The binder covered a broad surface of an EF-hand domain-containing protein from Protostomia, where hydrophobic side chains on several helices lay among loops and acidic patches. The starting design was a 69-residue minibinder with three helices.

Target: MVAQQSFTEQQIADFQEAFSLFDNKGDGRIFASQLGEVLRALGQNPTESEVKKYQAQYKSDQRISFDVFLPIFHEISRLKEPYSHDGFVEGLRHFDTEGNGMVKTSDLRHLLTTLGDKLSEDEFKDLIAGQEDSNGCINYEEFIRNLMNS

Starting binder: PPLTERERIRLRAEALKDHPDSPELRPYRALRTLADAFAERNGGRQPREFVEALNEVLDRVAARIAARQ

This is the structural model for those sequences.
Amino acid sequence: MVAQQSFTEQQIADFQEAFSLFDNKGDGRIFASQLGEVLRALGQNPTESEVKKYQAQYKSDQRISFDVFLPIFHEISRLKEPYSHDGFVEGLRHFDTEGNGMVKTSDLRHLLTTLGDKLSEDEFKDLIAGQEDSNGCINYEEFIRNLMNS
Amino acid sequence: PPLTERERIRLRAEALKDHPDSPELRPYRALRTLADAFAERNGGRQPREFVEALNEVLDRVAARIAARQ
């Protein structure tokens, strides 16, 4: 069981300072559409599904205060898995249906251009430039290494 | 000297808010999308090591973006 901790006054002040970086109107609020960016700046890196869960409660142009933001941050900070033995390479290994260290570029394209913070087709092509073999496949260990070392 | 947590947060915020379309962010965006896909296979939960790896890449990219301003 992972123990839940309250935030200190200094931590809350630091969170509020970060939140204020996104408050372009100076009114103590951010757009609900900015929720993911604020959380990521604070090092939480929530999934898009997590962000959309909270955003669904607000109108598309609604602005939220820090008092509304802080409980969301707290909930997301509690929900991380303590550790996993899976890395990015191991995650892609589940897509390696032939077990040969390769994934189809078409599968990778589908993942990166249709999910999350979608890359455009041109961005995807730039990202994989020079990595696709003559069979339309890519070495996913090298691909992840390139991303991690960029 | 190494950047403080506060400085890292500011650089991340600048990159994400002011330079969302920067080509420098593409590796971070790609890794984040992969992490999203893998979390879906794990009941929506994301391993802490993915979060740490994403922060490391974002910090590096954000520092690079800031250095070019």
């Amino acid at each position: 069981m992972v123990a839940q901790q309250s935030f200190t006054e200094q931590q809350i002040a630091d969170f509020q300072e970060a939140f204020s970086l996104f408050d372009n109107k100076g009114d103590g609020r951010i757009f609900a559409s900015q929720l993911g960016e604020v959380l990521r700046a604070l090092g939480q890196n929530p999934t898009e599904s997590e962000v959309k869960k909270y955003q669904a409660q607000y109108k598309s142009d609604q602005r939220i205060s820090f008092d509304v933001f802080l409980p969301i941050f707290h909930e997301i900070s509690r929900l991380k898995e303590p550790y996993s033995h899976d890395g990015f390479v191991e995650g892609l290994r589940h897509f390696d249906t032939e077990g040969n260290g390769m994934v189809k570029t078409s599968d990778l394209r589908h993942l990166l251009t249709t999910l999350g913070d979608k890359l455009s087709e041109d961005e995807f092509k730039d990202l994989i430039a020079g990595q696709e073999d003559s069979n339309g496949c890519i070495n996913y260990e090298e691909f992840i290494r390139n991303l991690m070392n960029s | 000297p190494p950047l403080t947590e506060r400085e890292r947060i500011r650089l991340r915020a600048e990159a994400l808010k002011d330079h969302p379309d920067s080509p420098e962010l593409r590796p971070y965006r790609a890794l984040r999308t992969l992490a999203d896909a893998f979390a879906e296979r794990n009941g929506g939960r994301q391993p802490r090591e993915f979060v740490e790896a994403l922060n490391e890449v974002l910090d590096r990219v954000a520092a690079r973006i800031a250095a070019r301003q």

All structures and effects described here were predictions from a structural model, unverified by experiment. Each mutant was built on the reference, the best design up to that point, and compared with it. Substitutions always refer to the binder.

## Mutant 1: R10K and R32Y

R10K with R32Y — predicted call: no difference. In helix 1, K10 settled against target L21, which arginine had only grazed. In helix 2, Y32 gave up a salt bridge to target D117, but escaped the like charge of target R40 and hydrogen-bonded to E48 and the P46 backbone. Gains and losses may have cancelled, and neither substitution was kept.

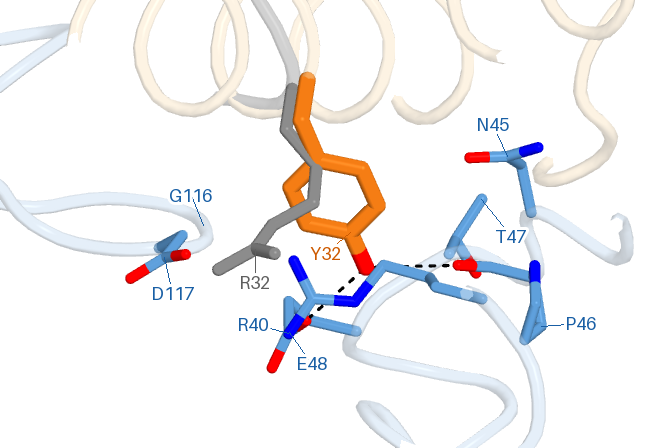
R32Y near target R40, P46, E48 and D117, with the old side chain gray, the new one orange and target residues blue. Here and below, any dashes link polar atoms that lie close in one sampled model; some don't hold up in repeat predictions, and the text doesn't count them.

## Mutant 2: R6F and R29K

The R6F, R29K variant was predicted to bind less tightly than the reference. F6, in helix 1, lay against target E17 and A18 but lost the E17 salt bridge. In helix 2, R29 had bridged target D117 and E123 and hydrogen-bonded to the K118 backbone; the shorter lysine kept none of these bonds. Either loss could have been responsible.

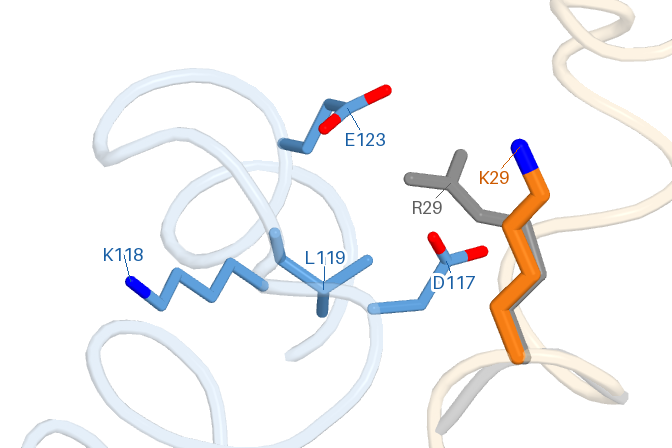
R29K beside target D117, K118, L119 and E123.

## Mutant 3: I9V and V51S

Swapping in I9V and V51S gave a stronger predicted binder. The smaller V9 still touched target L42 but no longer A18. In helix 3, S51 traded valine's contact with target K80 for contact with N45 and a hydrogen bond to E81. A hydroxyl plausibly suited these polar loops, though neither substitution was tested alone. The pair became part of the reference.

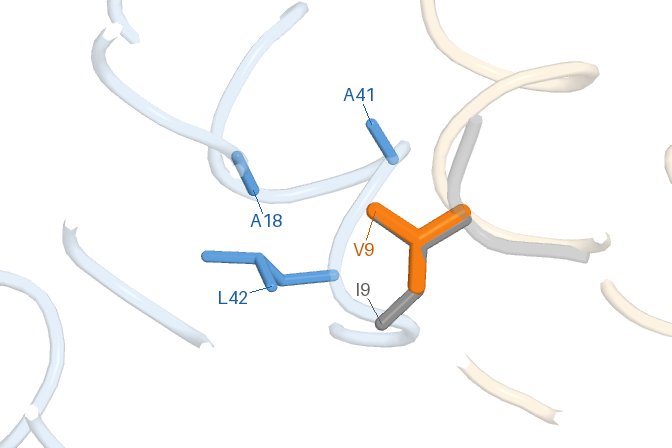
I9V beside target A18, A41 and L42.

## Mutant 4: R12H

The expected effect of R12H on affinity was detrimental. From helix 1, arginine had both touched target A41 and hydrogen-bonded to its backbone. Histidine kept the contact without the bond, probably because its ring lacked the reach.

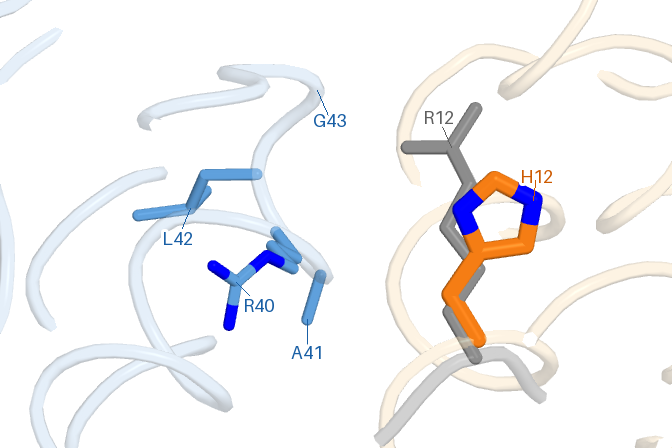
R12H beside target R40, A41, L42 and G43.

## Mutant 5: R41M

Carrying R41M, the binder was predicted to bind as before. R41, in helix 2, had rested against target H94 and hydrogen-bonded to the G91 backbone. Methionine found no lasting partner, so those contacts apparently contributed little. The reference stood.

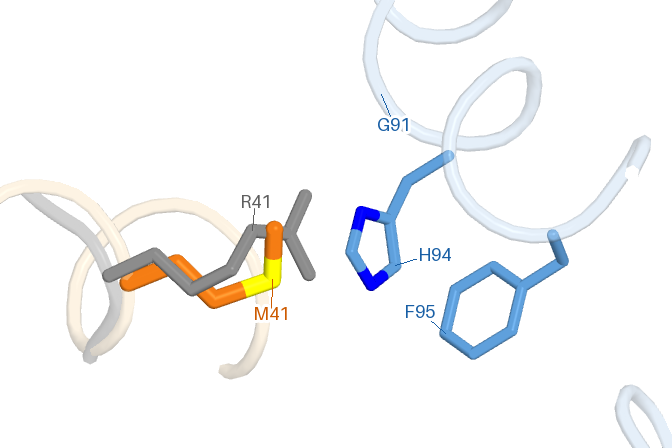
R41M near target G91, H94 and F95.

## Mutant 6: R32M

In the R32M variant, modelled recognition of the target was intact. Methionine still lay against target R40 and D117. Losing the charge removed salt bridges to target E48 and D117 but also the repulsion from R40, perhaps an even trade. R32 stayed.

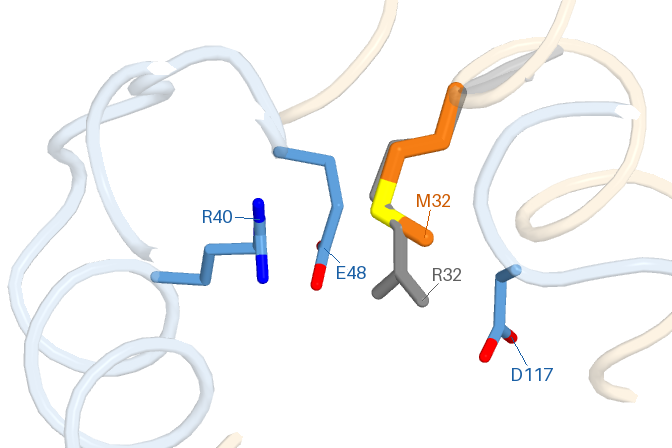
R32M among target R40, E48 and D117.

## Mutant 7: R45K

R45K — predicted call: no difference. In the loop between binder helices 2 and 3, both side chains leaned on target P82, a contact that seemingly did not need arginine. The reference was unchanged.

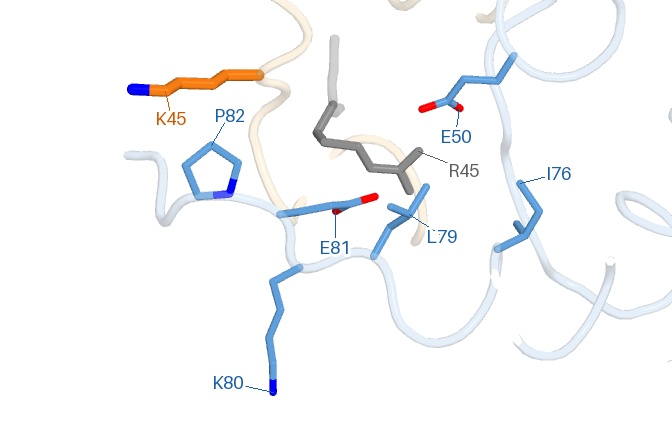
R45K near target E50, L79, E81 and P82.

## Mutant 8: K17I

The K17I variant was expected to bind as tightly as the reference. Both residues reached from helix 1 to target L21 and F22. Lysine's hydrocarbon stem probably already served this hydrophobic patch, and it was retained.

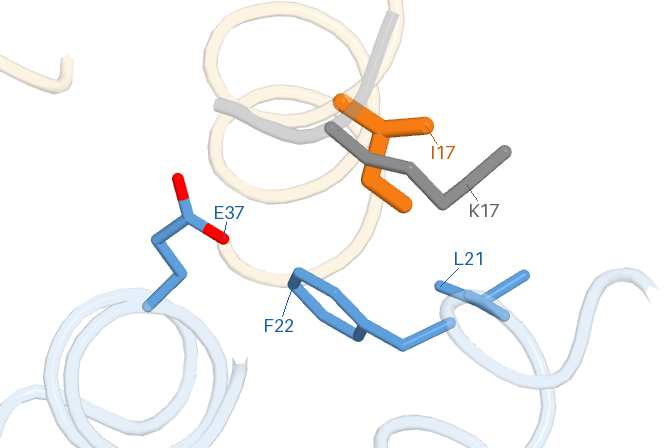
K17I beside target L21, F22 and E37.

## Mutant 9: L54K

With L54K swapped in, predicted binding matched the reference. Lysine preserved leucine's contact from helix 3 to target N45, a polar neighbour that could presumably tolerate a charge. L54 stayed.

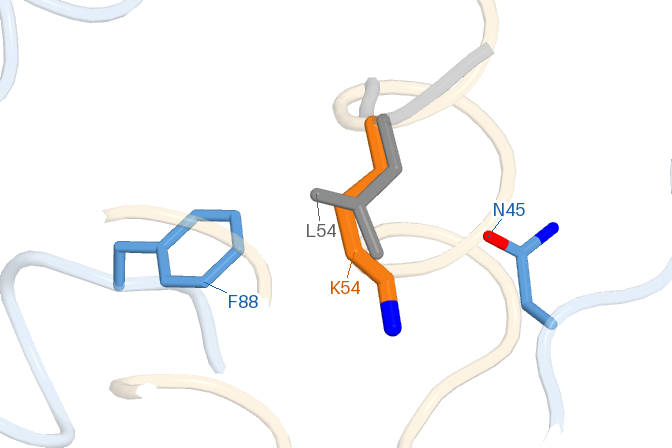
L54K near target N45 and F88.

## Mutant 10: R6K and R41I

No effect on affinity was expected from R6K with R41I. K6 kept the salt bridge to target E17 and added one to D14, suggesting that either positive residue suited this acidic patch. I41, like methionine earlier, lost contact with target G91 and H94. Neither was adopted.

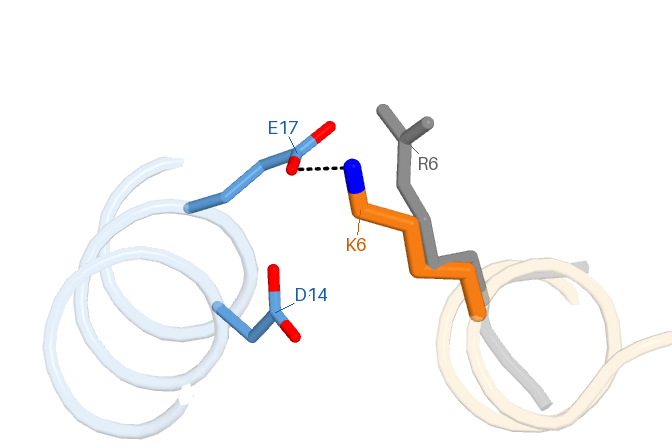
R6K beside target D14 and E17.

## Mutant 11: R26E and P47I

Carrying R26E and P47I, the binder was modelled to engage the target as before. In helix 2, E26 replaced salt bridges to target E123 and D126 with like-charge neighbours, while gaining contact with L127. In the loop, I47 kept target S84 and added D86. The contacts did not clearly explain why the charge reversal was tolerated. The reference stood.

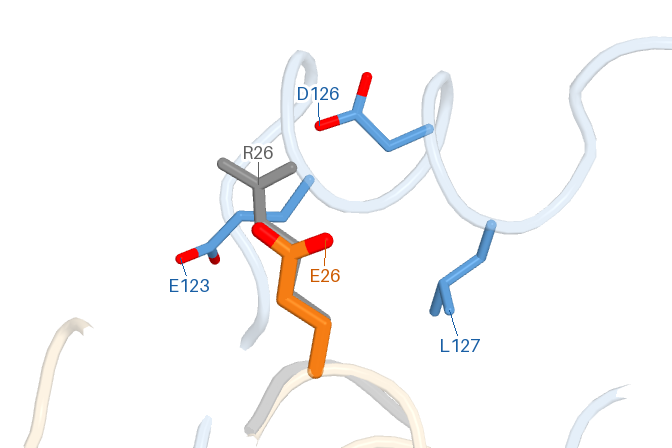
R26E beside target E123, D126 and L127.

## Mutant 12: F50I

In the F50I variant, predicted recognition of the target was better. Isoleucine in helix 3 touched the same target residues as phenylalanine, G87 and F88. Around it, binder A53 and L54 gained contact with F88, and binder L34 with target L92. Removing the bulky ring may have let these neighbours settle closer. F50I was carried forward.

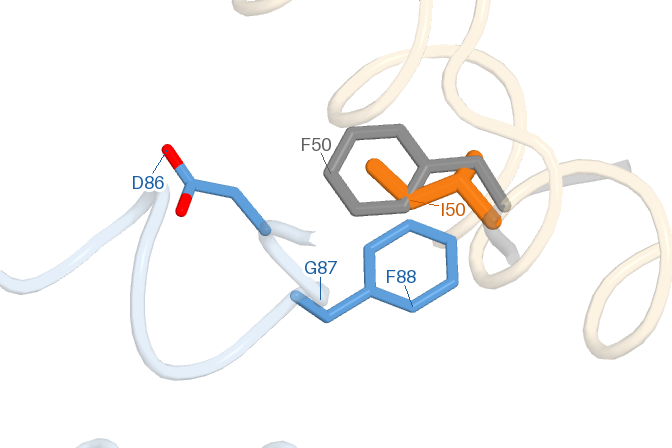
F50I beside target D86, G87 and F88.

## Mutant 13: L54V

L54V — predicted call: worse. Valine kept target F88 but lost N45, and binder S51 lost its backbone hydrogen bond to N45 as well. Since both leucine and lysine had reached N45, side-chain length probably mattered here.

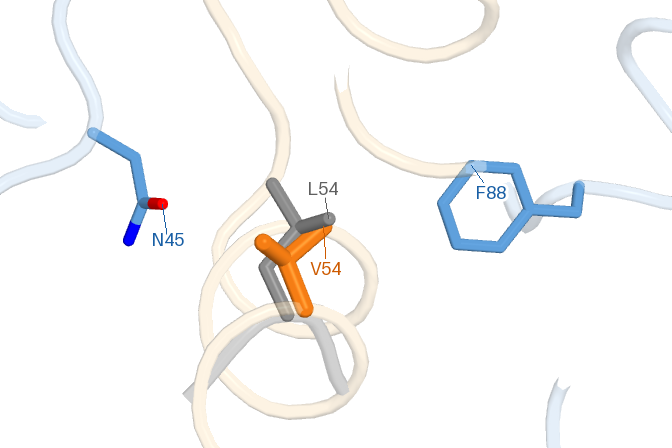
L54V near target N45 and F88.

## Mutant 14: D36E

The D36E complex was predicted to hold as tightly as the reference complex. In helix 2, aspartate had touched target T47 and hydrogen-bonded to the E48 backbone. The longer glutamate added contact with E48 and a bond to the S49 backbone, to no evident benefit. D36 stayed.

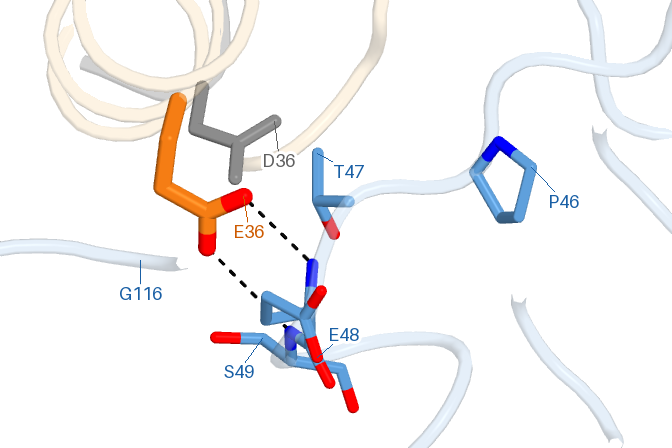
D36E beside target T47, E48 and S49.

## Mutant 15: Q46I

Swapping in Q46I gave a stronger binder in the model. The loop glutamine had only brushed target N45, T47 and P82, whereas isoleucine sat firmly against T47. Next to it, binder R45 gained a salt bridge to target E50 and contact with L79. The branched hydrophobic side chain may have seated the loop better. Q46I joined the reference.

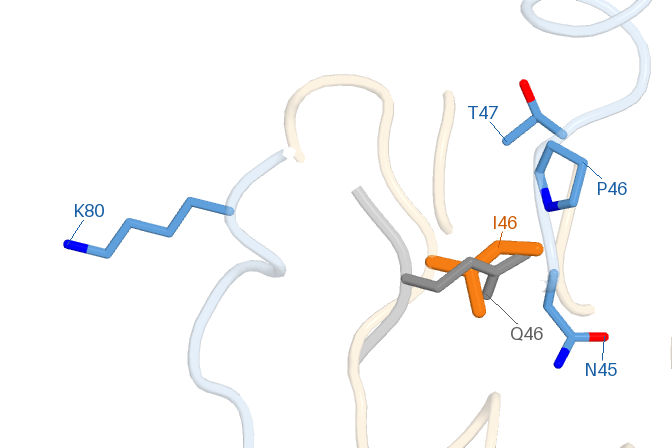
Q46I near target N45, P46, T47 and K80.

## Mutant 16: R41Y

The predicted effect of R41Y on affinity was detrimental. Tyrosine touched target F95 instead of H94, and binder N55 lost contact with target G43. Methionine and isoleucine had been tolerated without reaching H94, so the rigid ring was a likelier cause than the loss of arginine.

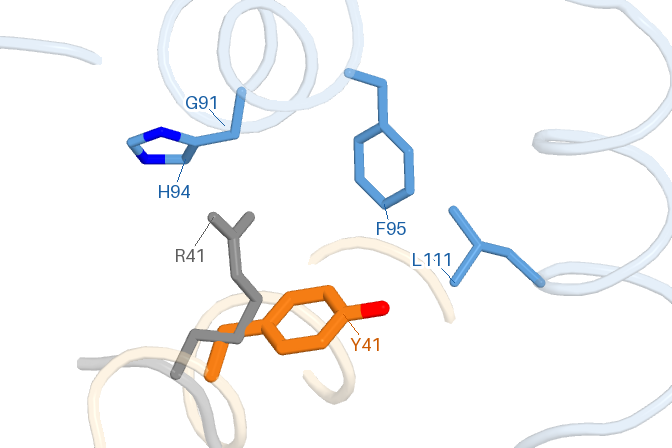
R41Y near target G91, H94, F95 and L111.

## Mutant 17: R12K and L34P

Carrying R12K and L34P, the binder was predicted to bind far less readily. K12 lost the hydrogen bond to the target A41 backbone. P34 kept target F88 and L92 but lost L112, as did binder A30. Proline lacks a backbone NH and could have distorted helix 2, although its effect was not separated from that of R12K.

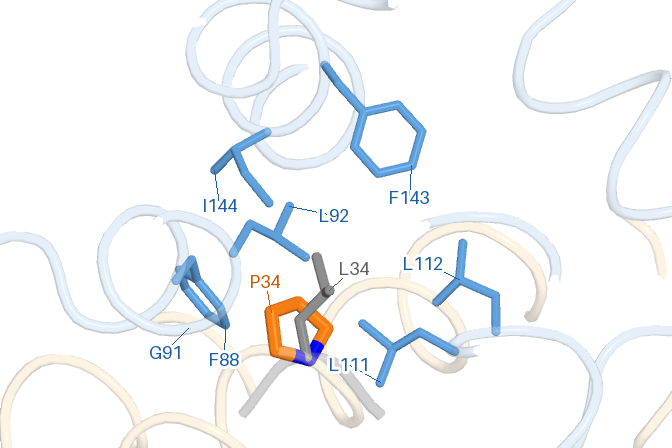
L34P among target F88, L92, L112 and F143.

## The final design

The best design was mutant 15, which combined I9V, Q46I, F50I and V51S. It was predicted to bind far better than the starting design, with a confidently modelled interface.

Final binder: PPLTERERVRLRAEALKDHPDSPELRPYRALRTLADAFAERNGGRIPREISEALNEVLDRVAARIAARQ

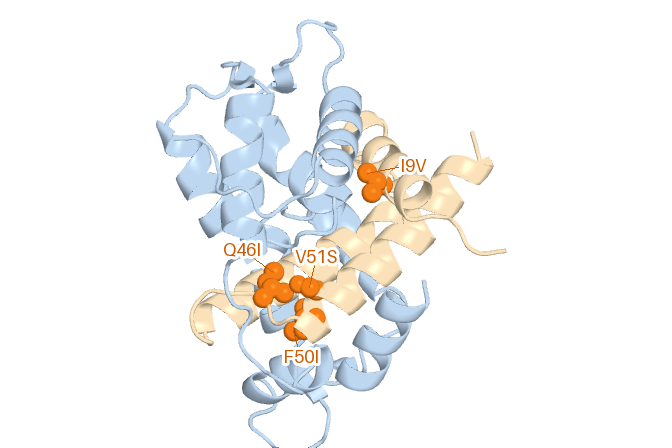
The final complex, with the target pale blue, the binder pale orange and side chains that differ from the start as orange spheres.

## What this target wanted

The predictions favored a hydrophobic centre, with binder L31, L34, F38, I50 and L54 gathered around target F88. Isoleucine outdid phenylalanine at binder position 50 and glutamine at 46, while 54 apparently needed enough length to reach target N45. V9 and S51 helped as a pair.

Among the binder's polar contacts, the predictions favored arginine at 12 for the target A41 backbone and, less certainly, a positive charge at 6 for E17 and arginine at 29 for D117 and E123. Binder positions 17, 32, 36 and 45 tolerated the alternatives tried. The substitutions to avoid were R12H, R41Y and L54V, along with the pairs R6F with R29K and, above all, R12K with L34P.